# Side-chain changes in a minibinder for an Acidilobales HIT zinc finger

The target is a HIT zinc finger from Acidilobales.

Target sequence: MSGTCEICHVREARYVCRLCGRRVCEEHFDKEKGLCVICSSSLCELCGVRLAVTYCPVCGRLVCYEDSVQVDNVRRVCRECYAKGLTKPSPENKDAYLSGAVRLAKRLIRVSSTKG

Starting binder sequence: DFEEKLEKFESIFEKILKQEPDLEELIEEFKELFNQLIEEVEKEDISLYRKMLGMNILFNAMVDTGDYEKAMKLFQ

In silico complex, binder last:
């Protein structure tokens, strides 16, 4: 396998992520899941196999399309919170939710930009 | 039409990052295009799909919290 890690751009790429196909070094590869650390840290917390499309604003879990429900034109909640009739974040968790969502968004956008 | 929508989608994202006026209108237009495009992009271009997911995650958090300025500072 040739080239440098697509995440750090410093170390030699030694592994290929089975979800996104990125070639990454050992330090950026989750060997247990066979995924790069971006995909490994972005999996749906309900199914464990699909990439998350959001943080649930109620519970803060990462969830995929299939385990979330769109509740208006801008919001998705996880299917468990939806089943409880919960659709809005509590004010207490707002800053943590925002910080986590921005961090995940940065990972997804920045790495995808380098593939061009 | 699909390619034209993709160009518009990326243009809207760039305008939002530059913090152009009428940010709320731009975000709503973004969401409409996201919903129209996302299933086909998933099939055609997984790298672009992930980029679009990231953009959507950011904008959901902005709307849910109402704190657009803080979100932009954290993103940059």
């Amino acid at each position: 396998m040739s080239g440098t890690c697509e995440i750090c751009h410093v170390r030699e790429a030694r592994y290929v992520c089975r979800l996104c196909g990125r070639r990454v070094c050992e330090e950026h590869f989750d060997k247990e899941k066979g995924l790069c650390v971006i995909c490994s840290s972005s999996l749906c917390e309900l199914c464990g196999v699909r990439l998350a499309v959001t943080y649930c604003p109620v519970c803060g879990r990462l969830v995929c399309y299939e385990d979330s429900v769109q509740v208006d034109n801008v919001r998705r909640v996880c299917r468990e919170c939806y089943a409880k009739g919960l659709t809005k974040p509590s004010p207490e968790n707002k800053d943590a939710y925002l910080s986590g969502a921005v961090r995940l968004a940065k990972r997804l956008i920045r790495v995808s930009s380098t593939k061009g | 039409d699909f390619e034209e929508k993709l160009e518009k989608f990326e243009s809207i994202f760039e305008k939002i990052l530059k913090q152009e006026p009428d940010l709320e209108e731009l975000i709503e237009e973004f969401k409409e295009l996201f919903n129209q495009l996302i299933e086909e992009v998933e099939k055609e271009d997984i790298s672009l799909y992930r980029k679009m997911l990231g953009m959507n995650i950011l904008f959901n958090a902005m709307v849910d919290t109402g704190d657009y300025e803080k979100a932009m500072k954290l993103f940059q």

Every structure here is predicted, and every judgment of binding comes from evaluating those modelled interfaces rather than from measurement.

## 1. Positions 38 and 39

The first candidate has arginine in place of Ile38, which touches target Tyr65, and proline in place of Glu39, which makes no lasting contact. These helix 2 changes are predicted to boost binding, and the candidate becomes the working design.

Arg38 lies against target Val53, while Pro39 stays out of contact. On helix 3, binder Tyr49 gains a hydrogen bond to the backbone of target Ala52, and binder Leu53 reaches target Leu108. Better seating of that helix may explain the gain, though neither change can be credited alone.

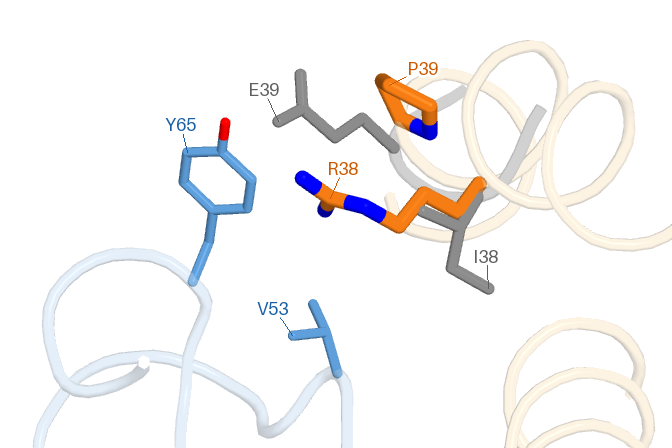
Arginine and proline in place of Ile38 and Glu39, with old side chains gray, new ones orange, and target Val53 and Tyr65 blue. These views use one predicted model apiece and draw its polar contacts as dashes; some don't hold up in repeat predictions, and the text doesn't count them.

## 2. Position 64

Asparagine goes in place of Asp64 on helix 3, which touches target Pro57, forms a salt bridge with Arg75 and hydrogen-bonds to Tyr97. The candidate outperforms the working design in silico and replaces it.

Asn64 keeps all three neighbors and the hydrogen bond, losing the salt bridge. A neutral amide is plausibly easier to bury than a carboxylate.

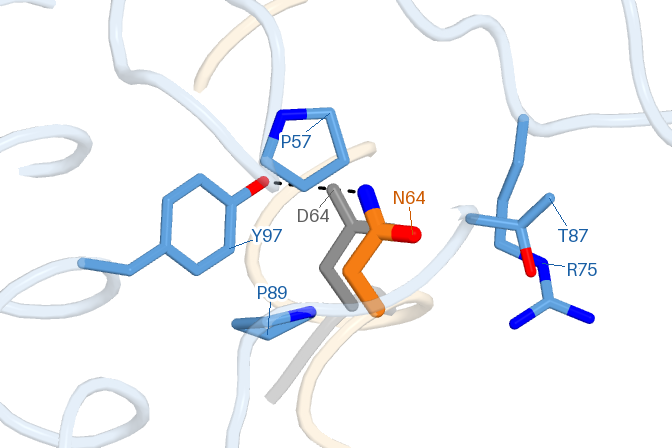
Asparagine in place of Asp64, with target Pro57, Arg75 and Tyr97.

## 3. Positions 51 and 71

This candidate has alanine in place of Lys51, which rests on target Ile109, and leucine in place of Ala71, which grazes target Leu98 and Val102. It scores below the working design and is dropped.

Leu71 meets Leu98, but Ala51 scarcely reaches Ile109, and binder Asp67 loses its salt bridge to target Lys94. Lost cover over Ile109 or crowding at position 71 could be responsible.

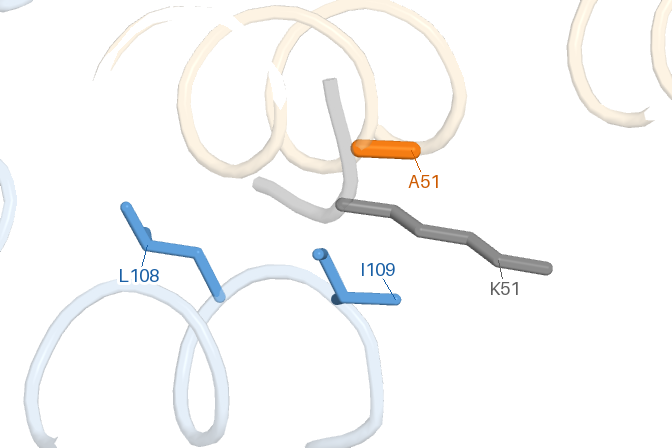
Alanine in place of Lys51, with target Leu108 and Ile109.

## 4. Position 53

Tryptophan is tried in place of Leu53, a helix 3 residue nestled among target Ala52, Val53 and Leu108. Predicted binding is sharply reduced, so leucine stays.

Trp53 retains only Val53, and binder Tyr49 loses its hydrogen bond to the target backbone. The large, rigid ring probably cannot fit this site without displacing its neighbors.

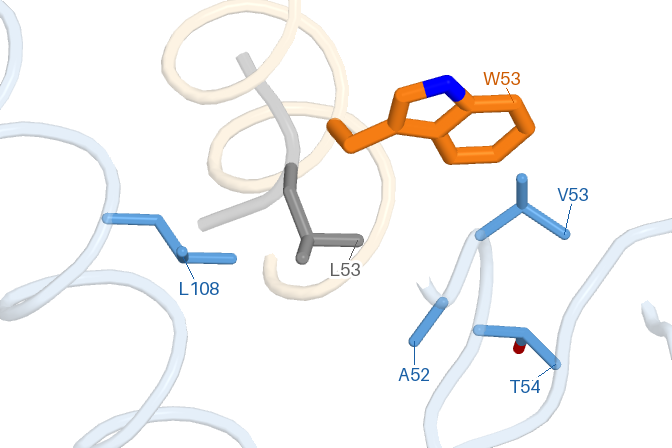
Tryptophan in place of Leu53, with target Ala52, Val53 and Leu108.

## 5. Positions 47 and 51

Helix 3 receives alanine in place of Ser47, which brushes target Arg22, and phenylalanine in place of Lys51, the neighbor of target Ile109. Predicted binding is essentially unchanged, and neither change is kept.

Phe51 still covers Ile109, and Ala47 meets target Ser112 as the binder shifts. Binder Glu44 gains a salt bridge to Arg22, while contacts with target Val74 and Tyr65 disappear. These gains and losses may cancel.

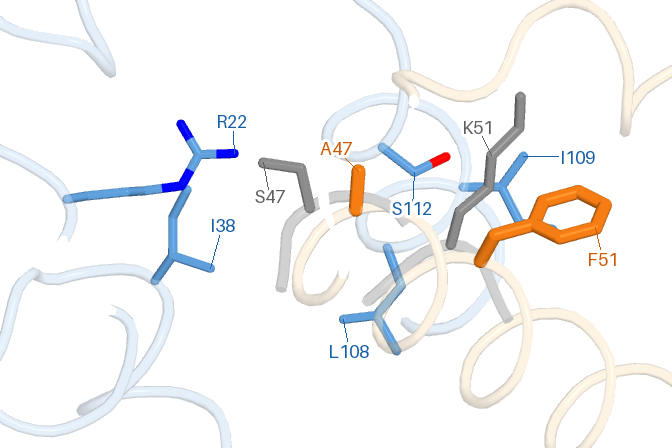
Alanine and phenylalanine in place of Ser47 and Lys51, with target Arg22, Ile109 and Ser112.

## 6. Position 53

Here isoleucine stands in place of Leu53, between target Ala52, Val53 and Leu108. The change is predicted to diminish binding and is discarded.

Ile53 holds Val53 and Leu108 but releases Ala52, and binder Tyr49 again loses its hydrogen bond. Since isoleucine matches leucine in size but branches nearer the backbone, shape appears to matter here as well as hydrophobicity.

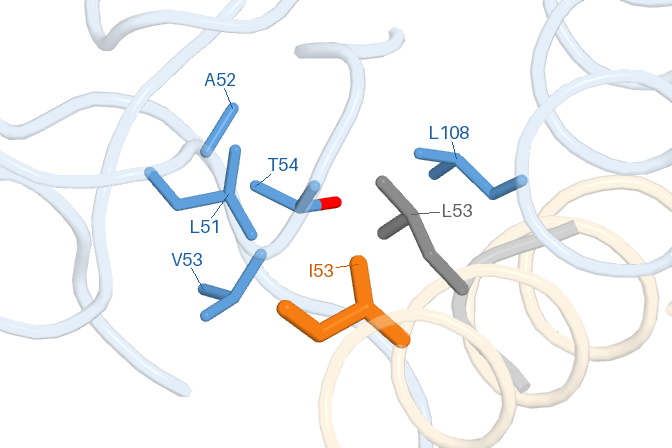
Isoleucine in place of Leu53, with target Ala52, Val53 and Leu108.

## 7. Positions 49 and 61

Phenylalanine goes in place of Tyr49, which touches target Leu51 and hydrogen-bonds to the Ala52 backbone, and isoleucine in place of Ala61, which faces target Tyr97. The candidate underperforms badly in silico and is set aside.

Phe49 keeps Leu51 but lacks the hydroxyl needed for the bond. Ile61 presses against target Tyr55, Tyr97, Leu98 and Ala101. Its added contacts may reflect crowding, although the missing hydroxyl could also account for the loss.

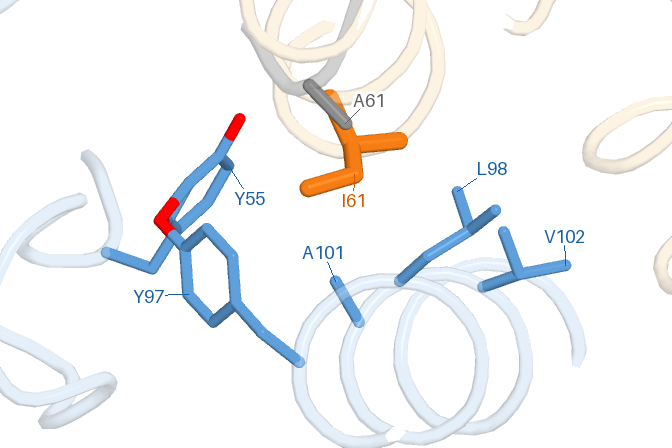
Isoleucine in place of Ala61, with target Tyr55, Tyr97, Leu98 and Ala101.

## 8. Positions 46 and 67

This candidate carries aspartate in place of Ile46, which covers target Cys20 and Leu51, and tryptophan in place of Asp67, a loop residue paired with target Lys94 and near Asp95. Together they are expected to hurt binding greatly, and both are rejected.

Asp46 leaves its hydrophobic patch, only skimming target Leu19. Trp67 spreads over Lys94, Asp95 and Leu98 without a salt bridge. Either mismatch, charge at a nonpolar site or an aromatic ring at a charged one, could be costly.

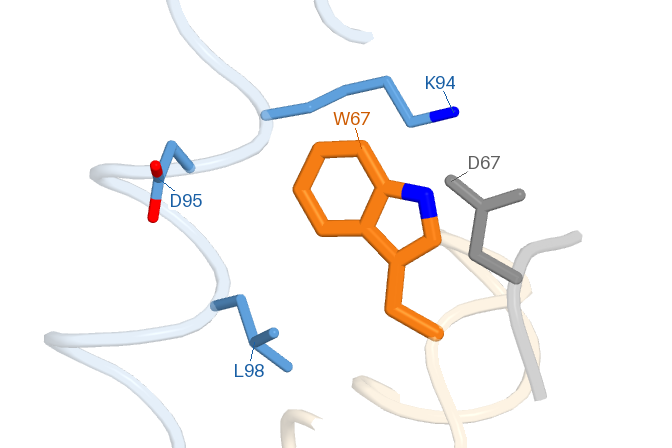
Tryptophan in place of Asp67, with target Lys94, Asp95 and Leu98.

## 9. Positions 54 and 61

Helix 3 takes tryptophan in place of Gly54, in light contact with target Ala105, Leu108 and Ile109, and tyrosine in place of Ala61, beside target Tyr97. The candidate scores far below the working design, which stands.

The complex can no longer be modelled reliably, so new contacts cannot be read. Both original residues are tiny and face the target, suggesting that at least one ring has no room.

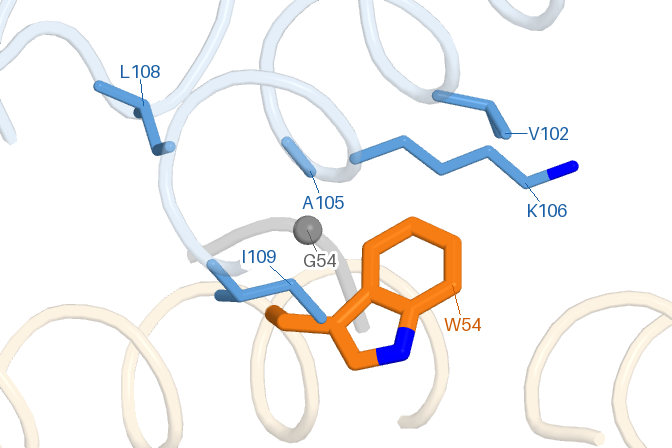
Tryptophan in place of Gly54, with target Ala105, Leu108 and Ile109.

## 10. Positions 7 and 31

Lysine is put in place of Glu7 on helix 1, which does not engage the target, and glutamine in place of Lys31 on helix 2, which touches target Val74 and hydrogen-bonds to its backbone. Predicted binding is improved, making this the working design.

Lys7 remains out of contact, and Gln31 keeps Val74 without the hydrogen bond. The contacts do not explain the gain. Removing a positive charge near target Arg75 and Arg76 might help, but neither change is tested separately.

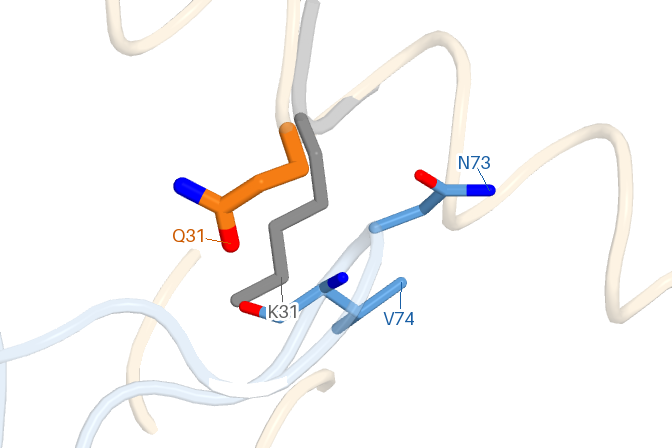
Glutamine in place of Lys31, with target Asn73 and Val74.

## 11. Positions 59 and 74

Asparagine goes in place of Phe59, which has no stable target contact, and glutamate in place of Leu74, which lies on target Leu98 and Val102 and bonds through its backbone to Lys106. The candidate scores about level with the working design and is not adopted.

Asn59 grazes target Val74. Glu74 keeps Val102 and the backbone bond, trading Leu98 for a hydrogen bond to target Ser99, which may compensate.

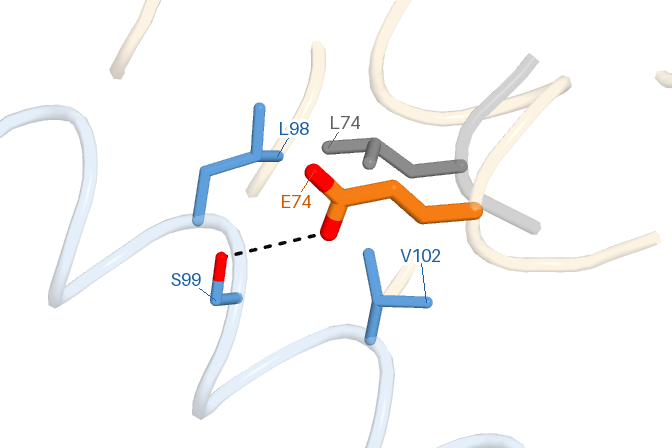
Glutamate in place of Leu74, with target Leu98, Ser99 and Val102.

## 12. Positions 49 and 71

The changes are isoleucine in place of Tyr49, which engages target Leu51 and the Ala52 backbone, and aspartate in place of Ala71, just within reach of target Leu98 and Val102. They are predicted to diminish binding severely and are abandoned.

Ile49 loses contact with the target, while Asp71 sets a charge against nonpolar Leu98. Both positions have now figured in two losses, always with a second change, so the blame remains uncertain.

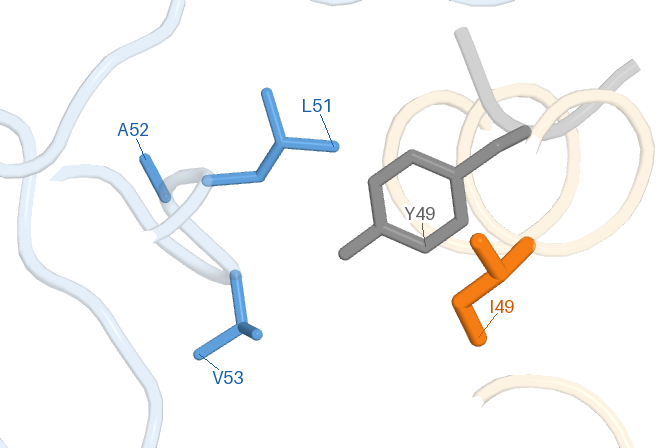
Isoleucine in place of Tyr49, with target Leu51, Ala52 and Val53.

## 13. Position 42

Glutamine is tried in place of Glu42, which leans on target Leu51 from helix 2. Predicted binding holds steady, and glutamate is retained.

Gln42 makes the same contact, suggesting that the charge contributes little.

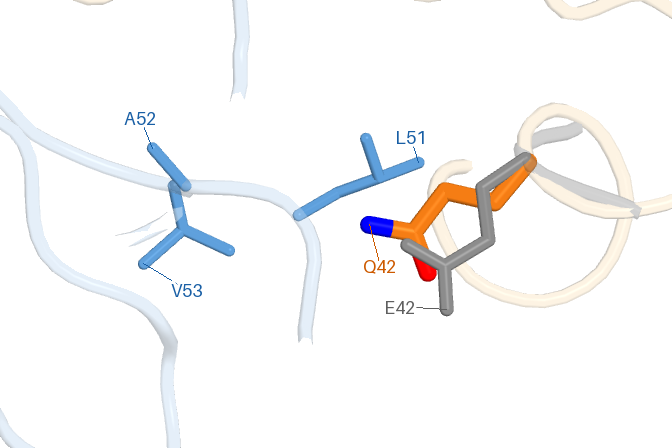
Glutamine in place of Glu42, with target Leu51, Ala52 and Val53.

## 14. Positions 60 and 67

This candidate has glycine in place of Asn60, loosely surrounded by target Thr54, Val74, Arg75, Arg76 and Tyr97, and glutamate in place of Asp67, the partner of target Lys94. The pair is expected neither to help nor to hurt and is left behind.

Gly60 only brushes Tyr97, while Glu67 preserves the salt bridge and reaches target Leu98. Either acid seems to serve at position 67.

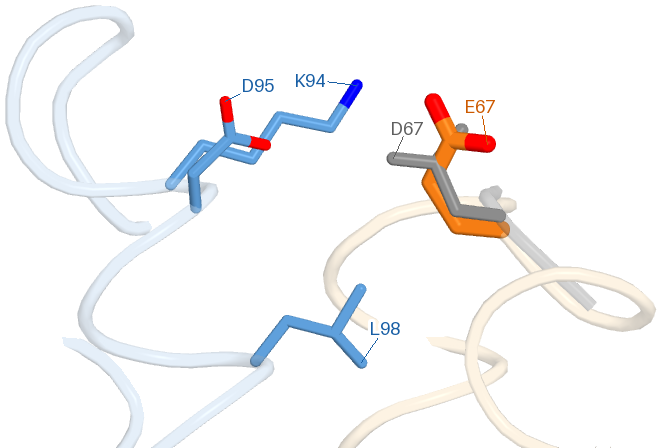
Glutamate in place of Asp67, with target Lys94, Asp95 and Leu98.

## 15. Positions 34 and 42

Helix 2 receives tyrosine in place of Phe34, which sits against target Val53, and alanine in place of Glu42, next to target Leu51. In silico the candidate performs much like the working design, which remains.

Tyr34 hydrogen-bonds to the Val53 backbone, and Ala42 nearly loses Leu51. The new bond may merely repay the cost of taking a hydroxyl out of water.

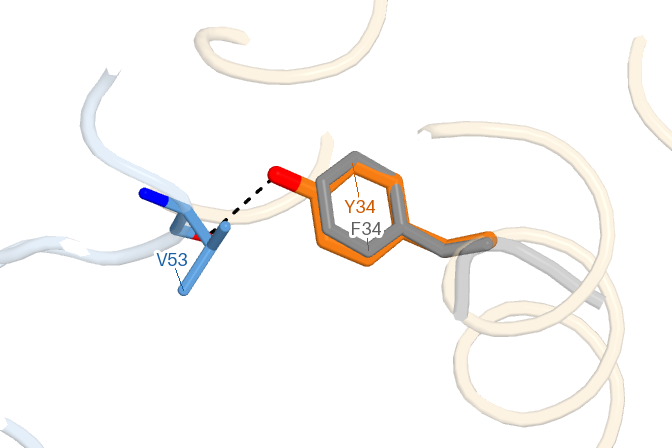
Tyrosine in place of Phe34, with target Val53.

## 16. Position 61

Glutamine alone goes in place of Ala61, opposite target Tyr97. Predicted binding falls steeply, and alanine is kept.

Gln61 meets target Leu98 and Ala101, but it and binder Asn64 and Thr65 all lose Tyr97, including the Asn64 hydrogen bond. Together with the isoleucine and tyrosine candidates, this suggests that only a small residue lets helix 3 close onto the target here.

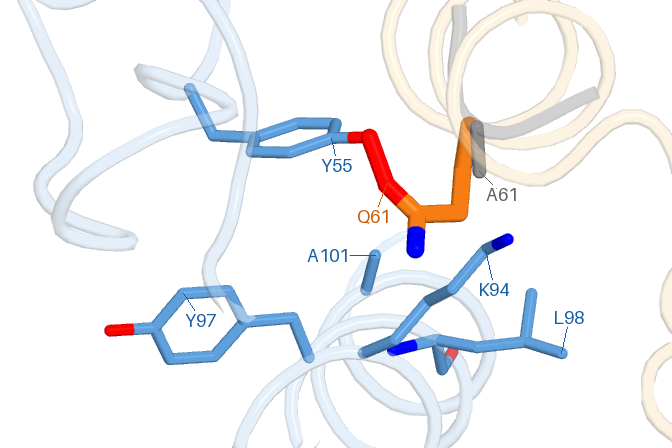
Glutamine in place of Ala61, with target Tyr97, Leu98 and Ala101.

## 17. Positions 35 and 42

Tyrosine is put in place of Asn35, which skims target Gln70, and methionine in place of Glu42, beside target Leu51. Predicted binding is about the same, so the working design stays.

Tyr35 touches target Val53 and Tyr65 and hydrogen-bonds to Gln70, while Met42 keeps Leu51. Binder Ile27 loses target Val74, but the contacts do not clearly explain why the additions bring no gain.

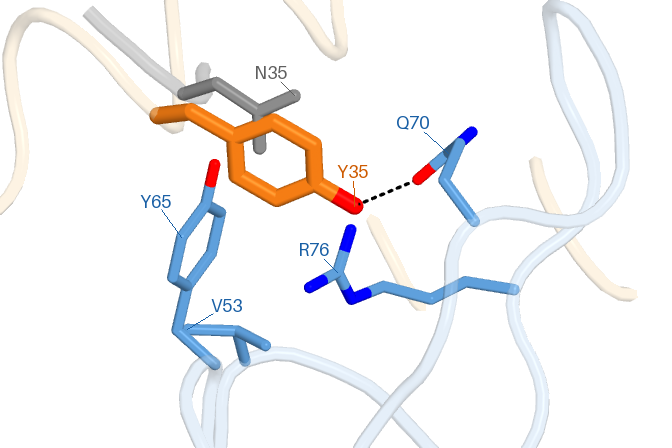
Tyrosine in place of Asn35, with target Val53, Tyr65 and Gln70.

## What the predictions favor

The best design is candidate 10, carrying Lys7, Gln31, Arg38, Pro39 and Asn64. It scores far above the starting binder, with a confidently predicted interface.

Final binder sequence: DFEEKLKKFESIFEKILKQEPDLEELIEEFQELFNQLRPEVEKEDISLYRKMLGMNILFNAMVNTGDYEKAMKLFQ

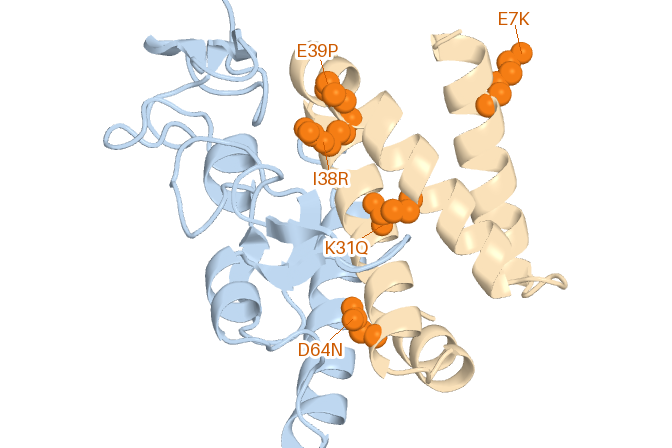
The final complex, with the target pale blue, the binder pale orange and the changed side chains as orange spheres.

Binder helix 3 carries the core of the interface. The clearest preferences, each from single changes, are leucine at 53 against target Ala52, Val53 and Leu108, alanine at 61 against target Tyr97, and a neutral amide at 64 bonded to the same tyrosine. Paired changes more tentatively favor a hydrophobic residue at 46 over target Cys20 and Leu51, tyrosine at 49 for the target Ala52 backbone, and a long side chain at 51 over target Ile109. They also favor small residues at 54 and 71 and an acid at 67 beside target Lys94.

On helix 2, Gln31 and Arg38 accompany predicted gains, while position 42 tolerates varied side chains. The predictions argue against enlarging the small residues that face the target, reshaping binder Leu53, or placing charges on nonpolar patches. Extra contacts and salt bridges appear to matter less than a close, uncrowded fit of helix 3.